Biochemist: This site on the bacterial ribosomal protein uL22 mixes greasy helical surfaces with lysines and a polar loop. How does an antibody cover the hydrocarbon while satisfying the charges?

The target is MTKADVYAKHNMARISPKKMGIVMDVVRKMPLTQAKVTLSFDKSKAARMLLKVLKSAQSNATNNNNFKAENLYISELFVNGAKMYKLGRPGSKGRFSPILKRNSHITVGLKNIEVKKENVKKEVIE

The starting Fv is VH: EVQLVESGGGLVQPGGSLRLSCAASGFSSRYLAMSWVRQAPGKGLEWVSVIGLLGDTDYADSVKGRFTISRHNSKNTLYLQMNSLRAEDTAVYYCARYIYPNYVWGQGTTVTVSS VL: DIVMTQSPSFLSASVGDRVTITCRASQGDDDMYVAWYQQKPGKAPKLLIYADGYRSSGVPSRFSGSGSGTEFTLTISSLQPEDFATYYCQQVSSNGQYTFGQGTKLEIK

A model of the two together, with the target as the first chain:
């Protein structure tokens, strides 16, 4: 929160934190447009979910902060474990055969790249 | 920079089998999905199959049940097992993947299904 | 499957012309992304444009993409001799397969 200019979250995503973490590692610290292209070509459910959260963060940045998408990069990605849902059937001598469904809380942070790199062209004039 | 090289194409009879390979070099663990795309002679591109970073797969309806995509991560190699081949499977088969900042294609390997 | 239909299938144009190629999806959804590829004879395809008009590395600025819903366009603002090729759209959807359009062959008059 303290490091990014814009955040988006997706709570109770139906994906394991381990799977999401693997996908996040691929795009961590990328420029936003590159991350979106990278994720869109992956078939995994985790990649599609992360792509949706990135799109939400982009909309927050462009609509609320007037940032340009080409100037945004991913500064923070983290996933936390969420409440697990257990399924079972009573009656087998008091035992359940639980079905564990892992859920995740996904957080994305974007930063705006400063315009200092435009000064390189002005230095060449000098 | 990444280069993709397909191999394993050839002439095969209808009903036969063939296994295509796609070797990648000079790449990092940043790669996500890997795909097979085919192009019949004089025809357009047809997506065949994909395998994602986490192993998720999908197939075009025309090949479901006959083709199997797989990979060997330690060898950086993509495979396409093609069974019950038909004349309409005749094509150049490309492997492709997005490798920042480019979408990389191999040179293609030719499969001909003919009696 | 989502069917991608390109128009025109064939186009003849002169150097300097503005060219527009259209790709229409049989179904639309909010998660659909479209990629545009250029393929020259005897060569593998090359990605030009993806999604929100992202231009692949090394692709000239005369190429642009736009569209939403079920209709997507590739525009070449000033046609150059090296631009004659076959162009394909490809839909990339979270709910679908990665189908290509049938292609548009662009020839120089």
């Amino acid at each position: 929160m303290t490091k990014a200019d814009v955040y988006a979250k997706h709570n109770m995503a139906r994906i394991s934190p381990k799977k999401m973490g693997i996908v996040m590692d691929v795009v961590r610290k990328m420029p936003l447009t590159q991350a979106k292209v990278t994720l869109s070509f992956d078939k995994s459910k985790a990649a599609r979910m992360l792509l949706k959260v990135l799109k939400s963060a982009q909309s927050n940045a462009t609509n609320n902060n007037n940032f340009k998408a080409e100037n945004l990069y991913i500064s923070e990605l983290f996933v936390n474990g969420a409440k697990m849902y257990k399924l079972g059937r009573p009656g087998s001598k008091g035992r359940f055969s639980p079905i564990l469904k892992r859920n995740s809380h996904i957080t994305v942070g974007l930063k705006n790249i400063e315009v200092k790199k435009e000064n390189v062209k002005k230095e060449v004039i000098e | 920079e990444v280069q993709l090289v397909e191999s394993g194409g050839g002439l095969v009879q209808p009903g036969g089998s063939l296994r295509l390979s796609c070797a990648a070099s000079g790449f990092s663990s940043r790669y996500l999905a890997m795909s097979w795309v085919r192009q019949a002679p004089g025809k357009g591109l047809e997506w065949v199959s994909v395998i994602g970073l986490l192993g998720d797969t999908d197939y075009a309806d025309s090949v479901k049940g006959r083709f199997t995509i797989s990979r060997h991560n330690s060898k950086n190699t993509l495979y396409l097992q093609m069974n019950s081949l038909r004349a309409e499977d005749t094509a150049v088969y490309y492997c492709a993947r997005y490798i920042y900042p480019n979408y990389v294609w191999g040179q293609g390997t030719t499969v001909t299904v003919s009696s | 499957d989502i069917v991608m239909t390109q128009s025109p299938s064939f186009l003849s144009a002169s150097v300097g012309d503005r060219v527009t190629i259209t790709c229409r999806a049989s179904q639309g959804d909010d998660d659909m992304y479209v990629a545009w590829y250029q393929q020259k004879p005897g060569k593998a395809p090359k990605l030009l444009i993806y999604a929100d008009g992202y231009r692949s590395s090394g692709v000239p600025s005369r190429f642009s993409g736009s569209g939403s819903g079920t209709e997507f366009t590739l525009t070449i603002s000033s046609l150059q001799p090296e631009d004659f090729a076959t162009y394909y759209c490809q839909q990339v959807s979270s709910n679908g397969q990665y189908t290509f359009g049938q292609g548009t062959k662009l020839e120089i008059k």

Structural biologist: Every structure and effect here comes from prediction, with no binding measured. Numbering runs sequentially along each chain. Antibody residues are marked heavy or light, and all others are the target's.

Biochemist: What happens to binding with heavy L53P/D56Y?

Structural biologist: It is predicted to deteriorate. In CDR-H2, heavy L53 covers I22, V23 and V26 and makes a backbone hydrogen bond to D42. Proline, which has no amide hydrogen, merely rests against D42. The new tyrosine contacts K43 instead of S44, and the pose shifts. Uncovering the hydrophobic patch plausibly contributes.

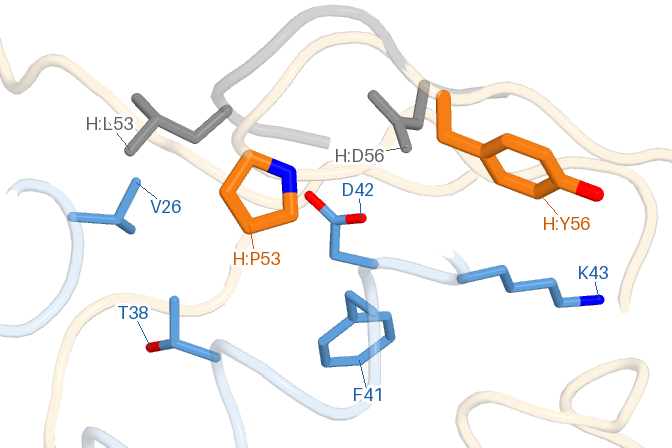
Heavy L53P/D56Y near target V26, D42 and K43, with the old binder overlaid on the new pose (old side chains gray, new orange, target blue). These views use one predicted model apiece and draw its polar contacts as dashes; the text counts only contacts that most of the models share.

Biochemist: Should I expect heavy Y103I with light Y33F to leave binding intact, or change it?

Structural biologist: Intact, by prediction, so the parent stays. Isoleucine in CDR-H3 still meets F41. In CDR-L1, phenylalanine gives up the tyrosine's hydrogen bond to K55 but lies against K36, S40 and L51, perhaps compensating.

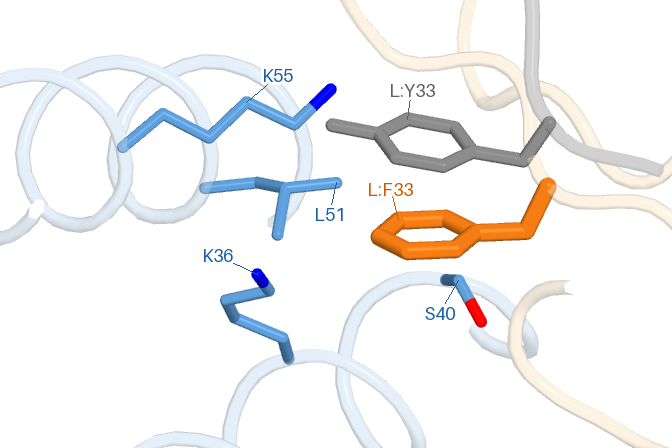
Light Y33F with target K36, S40, L51 and K55.

Biochemist: Is it true that heavy V50R with light V92A leaves binding unaffected?

Structural biologist: No, predicted binding drops. Heavy V50 sits against K43, and arginine puts a positive charge beside that lysine, so repulsion is a likely cause. The alanine in CDR-L3 contacts F41, which valine only grazes, but its effect cannot be separated.

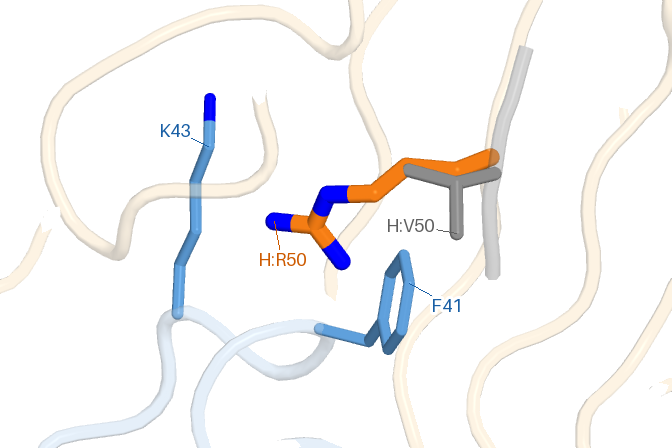
Heavy V50R near target F41 and K43, with the old binder overlaid on the new pose.

Biochemist: What does heavy S29I/Y100P do?

Structural biologist: Binding probably improves, and this becomes the parent. Heavy position 29 has no stable contact either way. Proline keeps the tyrosine's contact with Q34, adds M30 and may stiffen CDR-H3. Elsewhere, light S94 gains a backbone-to-backbone hydrogen bond with S40, and heavy A33 moves from D42 to F41. Neither mutation can take sole credit.

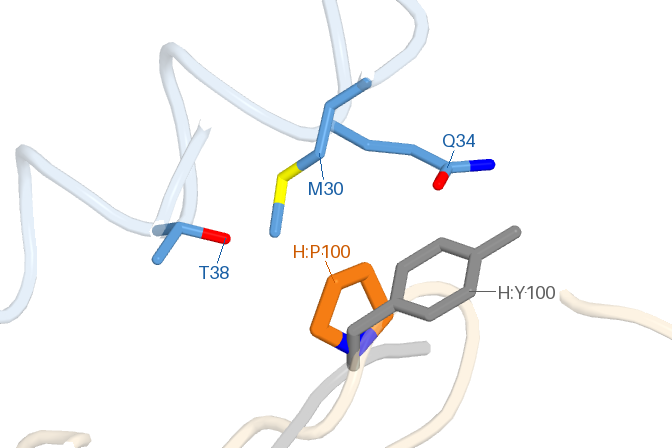
Heavy Y100P with target M30, Q34 and T38.

Biochemist: Should light Y54D/S94L change binding?

Structural biologist: Yes, for the worse in the model. Light Y54 in CDR-L2 rests on T33 and E70, whereas the short, acidic aspartate holds no contact. Leucine lies against K43 and R48 but loses the serine's backbone bonds to S40 and R48. Either loss could matter.

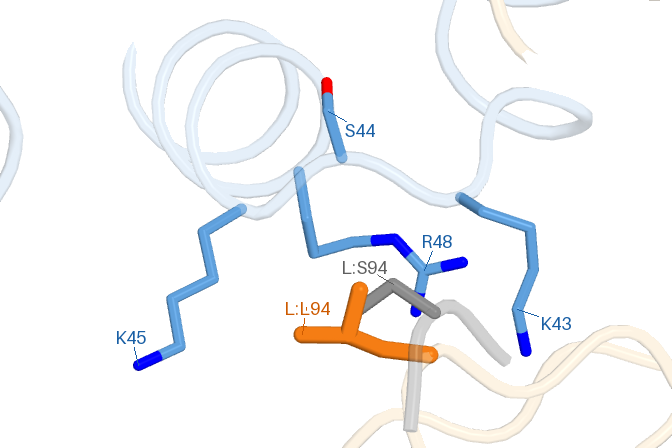
Light S94L near target K43 and R48, with the old binder overlaid on the new pose.

Biochemist: Is binding unaffected by light D31H/Y98W?

Structural biologist: No, it is expected to fall. Histidine trades a CDR-L1 salt bridge with K55 for contact with L51. In CDR-L3, light Y98 hydrogen-bonds to the backbone of S40 and F41 and touches K43. Tryptophan, lacking the hydroxyl, keeps only packing against F41, which suggests that an aromatic ring alone is insufficient.

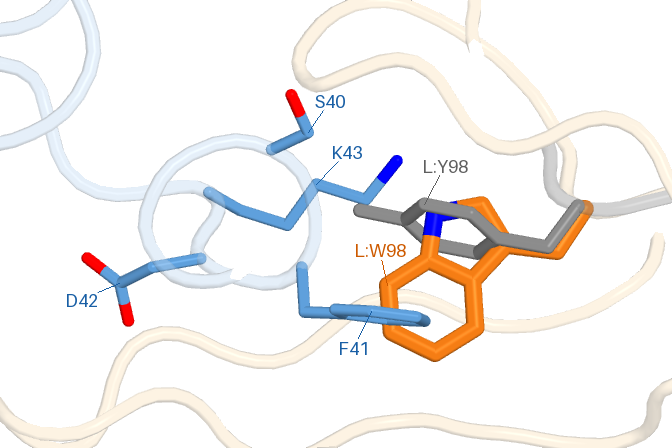
Light Y98W with target S40, F41 and K43.

Biochemist: What happens with heavy P101L/Y103L?

Structural biologist: Predicted binding deteriorates sharply. Heavy position 101 only brushes Q34 either way, while leucine at heavy 103 loses F41. Light S94 also loses its bond to S40. Isoleucine was tolerated at heavy 103, so the ring itself seems dispensable. Removing the proline may reshape CDR-H3, though the contacts cannot establish that.

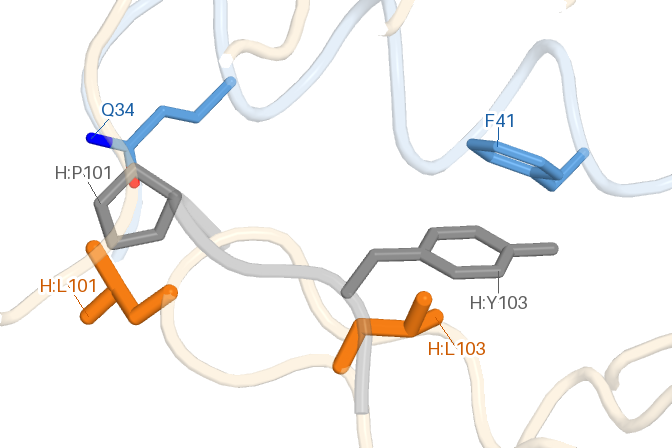
Heavy P101L/Y103L with target Q34 and F41.

Biochemist: Should I expect heavy G52N with light V92I to preserve binding or alter it?

Structural biologist: Alter it, with a predicted decline. Asparagine only skims D42, K43 and S44, yet nearby heavy D56 loses K43 and S44. Isoleucine keeps the valine's contact with F41 but loses S40. CDR-H2 may have little room for a side chain in place of that glycine.

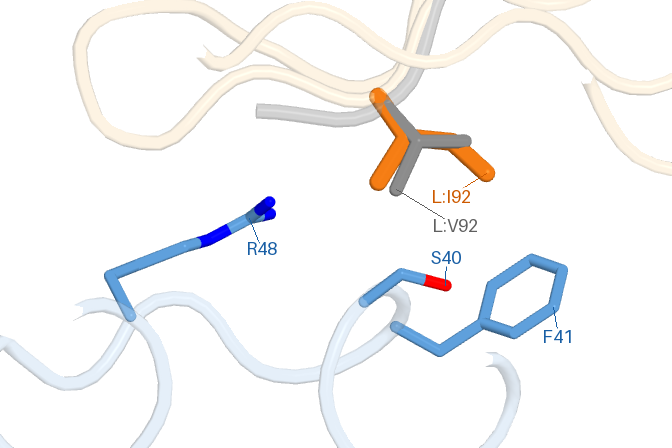
Light V92I near target S40, F41 and R48, with the old binder overlaid on the new pose.

Biochemist: Would heavy D56T/Y98N leave binding as it is?

Structural biologist: No, computed binding rises, making this the parent. Threonine keeps the aspartate's contacts with K43 and S44 while removing a negative charge near D42, which may help. Asparagine in CDR-H3 retains F41 but gives up the tyrosine's contacts with V37 and T38. The interface loses contacts, so packing does not readily explain the gain.

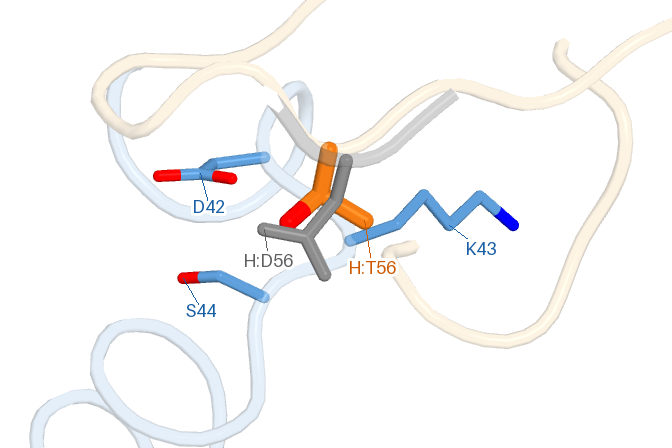
Heavy D56T with target D42, K43 and S44.

Biochemist: What comes of light N95D/G96S?

Structural biologist: Binding probably stays level, and the parent stands. In CDR-L3, aspartate forms a salt bridge with R48 where asparagine only grazed K43. Serine keeps the glycine's backbone bond to K43. The new ion pair may barely repay the cost of shedding water.

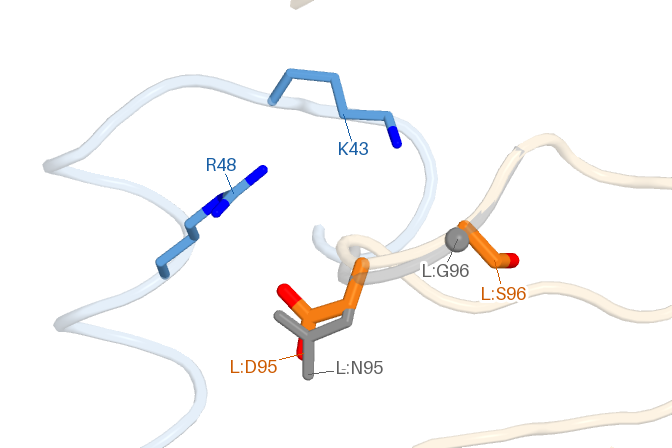
Light N95D/G96S with target K43 and R48.

Biochemist: Will heavy Y31G/G52V keep binding intact or change it?

Structural biologist: Change it, much for the worse by prediction. Glycine removes the CDR-H1 ring lying on I22. Valine presses against D42, while heavy L54 loses K19 and heavy T56 loses K43. Both replacements of heavy G52 accompany declines, consistent with crowding, but each comes with another mutation.

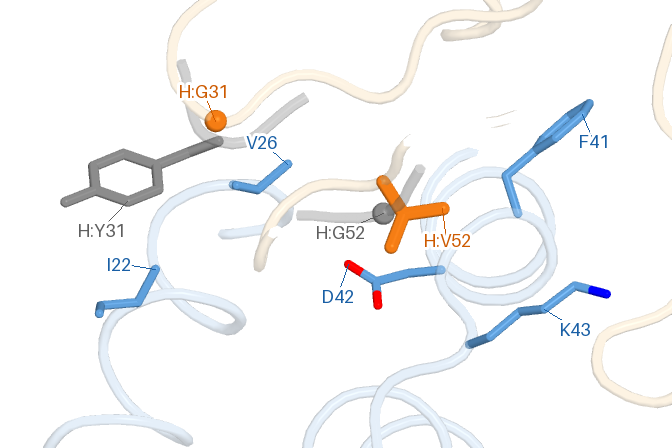
Heavy Y31G/G52V with target I22, D42 and K43.

Biochemist: Is it true that light Y33F/V92I makes no difference?

Structural biologist: Yes, essentially none is predicted. In this parent light Y33 hydrogen-bonds to K36. Phenylalanine loses that bond but still covers K36 and V37, so the hydroxyl again looks optional. Isoleucine retains F41, and its tolerance here casts more suspicion on heavy G52N in the earlier pair.

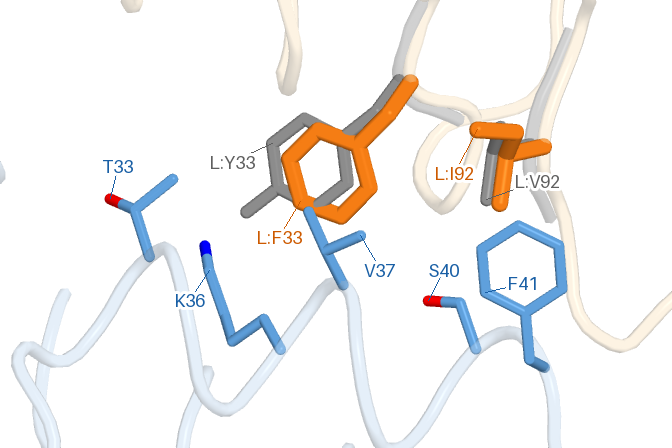
Light Y33F/V92I with target K36, V37 and F41.

Biochemist: How does binding respond to light S56E/Y98E?

Structural biologist: It is predicted to weaken greatly. Light position 56 has no lasting contact before or after. Glutamate at light 98 still touches F41 but loses K43 and the hydrogen bond to the S40 backbone. The salt bridge from heavy D58 to K43 also disappears. A carboxylate cannot donate the tyrosine's bond and probably sits poorly against phenylalanine.

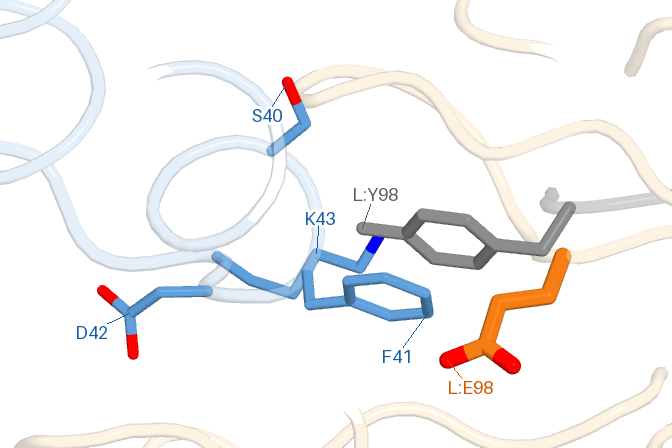
Light Y98E with target S40, F41 and K43.

Biochemist: Should I expect any change from light R55L/S56A?

Structural biologist: No, modelled binding stays intact. These CDR-L2 positions make no consistent target contact in either form, which probably explains their tolerance.

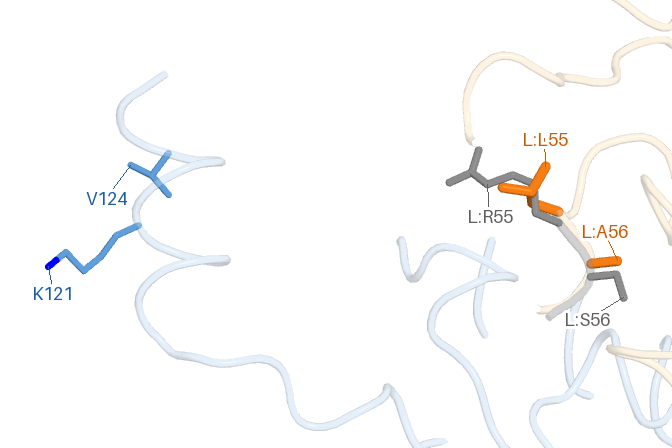
Light R55L/S56A with target K121 and V124.

Biochemist: Does heavy L54I with light D31Q leave binding unaffected?

Structural biologist: Essentially yes, in the prediction. Isoleucine preserves the leucine's contacts with K19, I22 and V23 and adds S44. Glutamine forfeits the K55 salt bridge, which therefore seems expendable. That points toward light Y98W as the costlier partner of light D31H earlier.

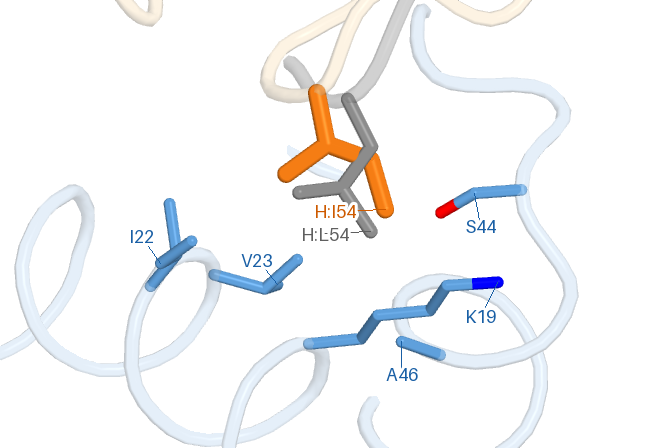
Heavy L54I with target K19, I22, V23 and S44.

Biochemist: What happens with heavy L53F and light S93Y?

Structural biologist: Binding probably holds level. Unlike proline, phenylalanine keeps V23, V26 and the backbone bond to D42, and it also reaches T38 and L39. Light position 93 only skims S40 and K43 either way. Light S94 loses its bond to S40 while light N95 gains one to R48, so gains and losses may cancel.

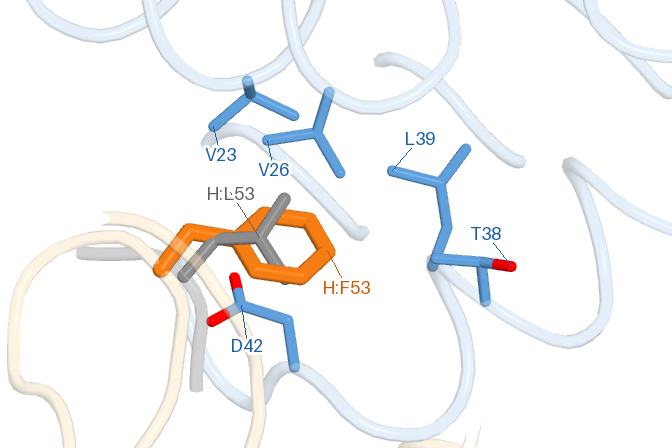
Heavy L53F with target V23, V26, T38, L39 and D42.

Biochemist: Which design comes out best overall?

Structural biologist: The one carrying heavy S29I/D56T/Y98N/Y100P, with the light chain unchanged. It is predicted to bind far better than the start, and its modelled interface is confident.

Its sequence is VH: EVQLVESGGGLVQPGGSLRLSCAASGFSIRYLAMSWVRQAPGKGLEWVSVIGLLGTTDYADSVKGRFTISRHNSKNTLYLQMNSLRAEDTAVYYCARNIPPNYVWGQGTTVTVSS VL: DIVMTQSPSFLSASVGDRVTITCRASQGDDDMYVAWYQQKPGKAPKLLIYADGYRSSGVPSRFSGSGSGTEFTLTISSLQPEDFATYYCQQVSSNGQYTFGQGTKLEIK

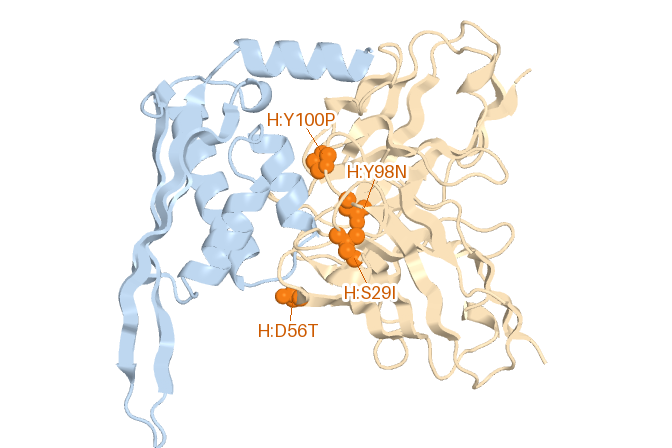
The final complex, target pale blue and binder pale orange, with side chains that differ from the start as orange spheres.

Biochemist: So what does this target want from a binder?

Structural biologist: The predictions favor hydrophobic cover for I22, V23 and V26: tyrosine at heavy 31, leucine or phenylalanine at heavy 53, and leucine or isoleucine at heavy 54. They favor surrounding F41 with heavy A33, N98 and Y103 and light V92 and Y98.

The stretch from S40 to K43 appears to want hydrogen bonds, from the light Y98 hydroxyl and the backbones of heavy 53 and light 94 and 96. Heavy D58 supplies a countercharge for K43, with small, neutral threonine nearby at heavy 56. Rings at light 33 and 54 and prolines at heavy 100 and 101 complete the favored arrangement.

Since mutations came in pairs, individual blame remains an inference. Still, the predictions argue against positive charge beside K43, proline at heavy 53, side chains at heavy 52, and replacing light Y98. Extra packing or a peripheral salt bridge alone promises little.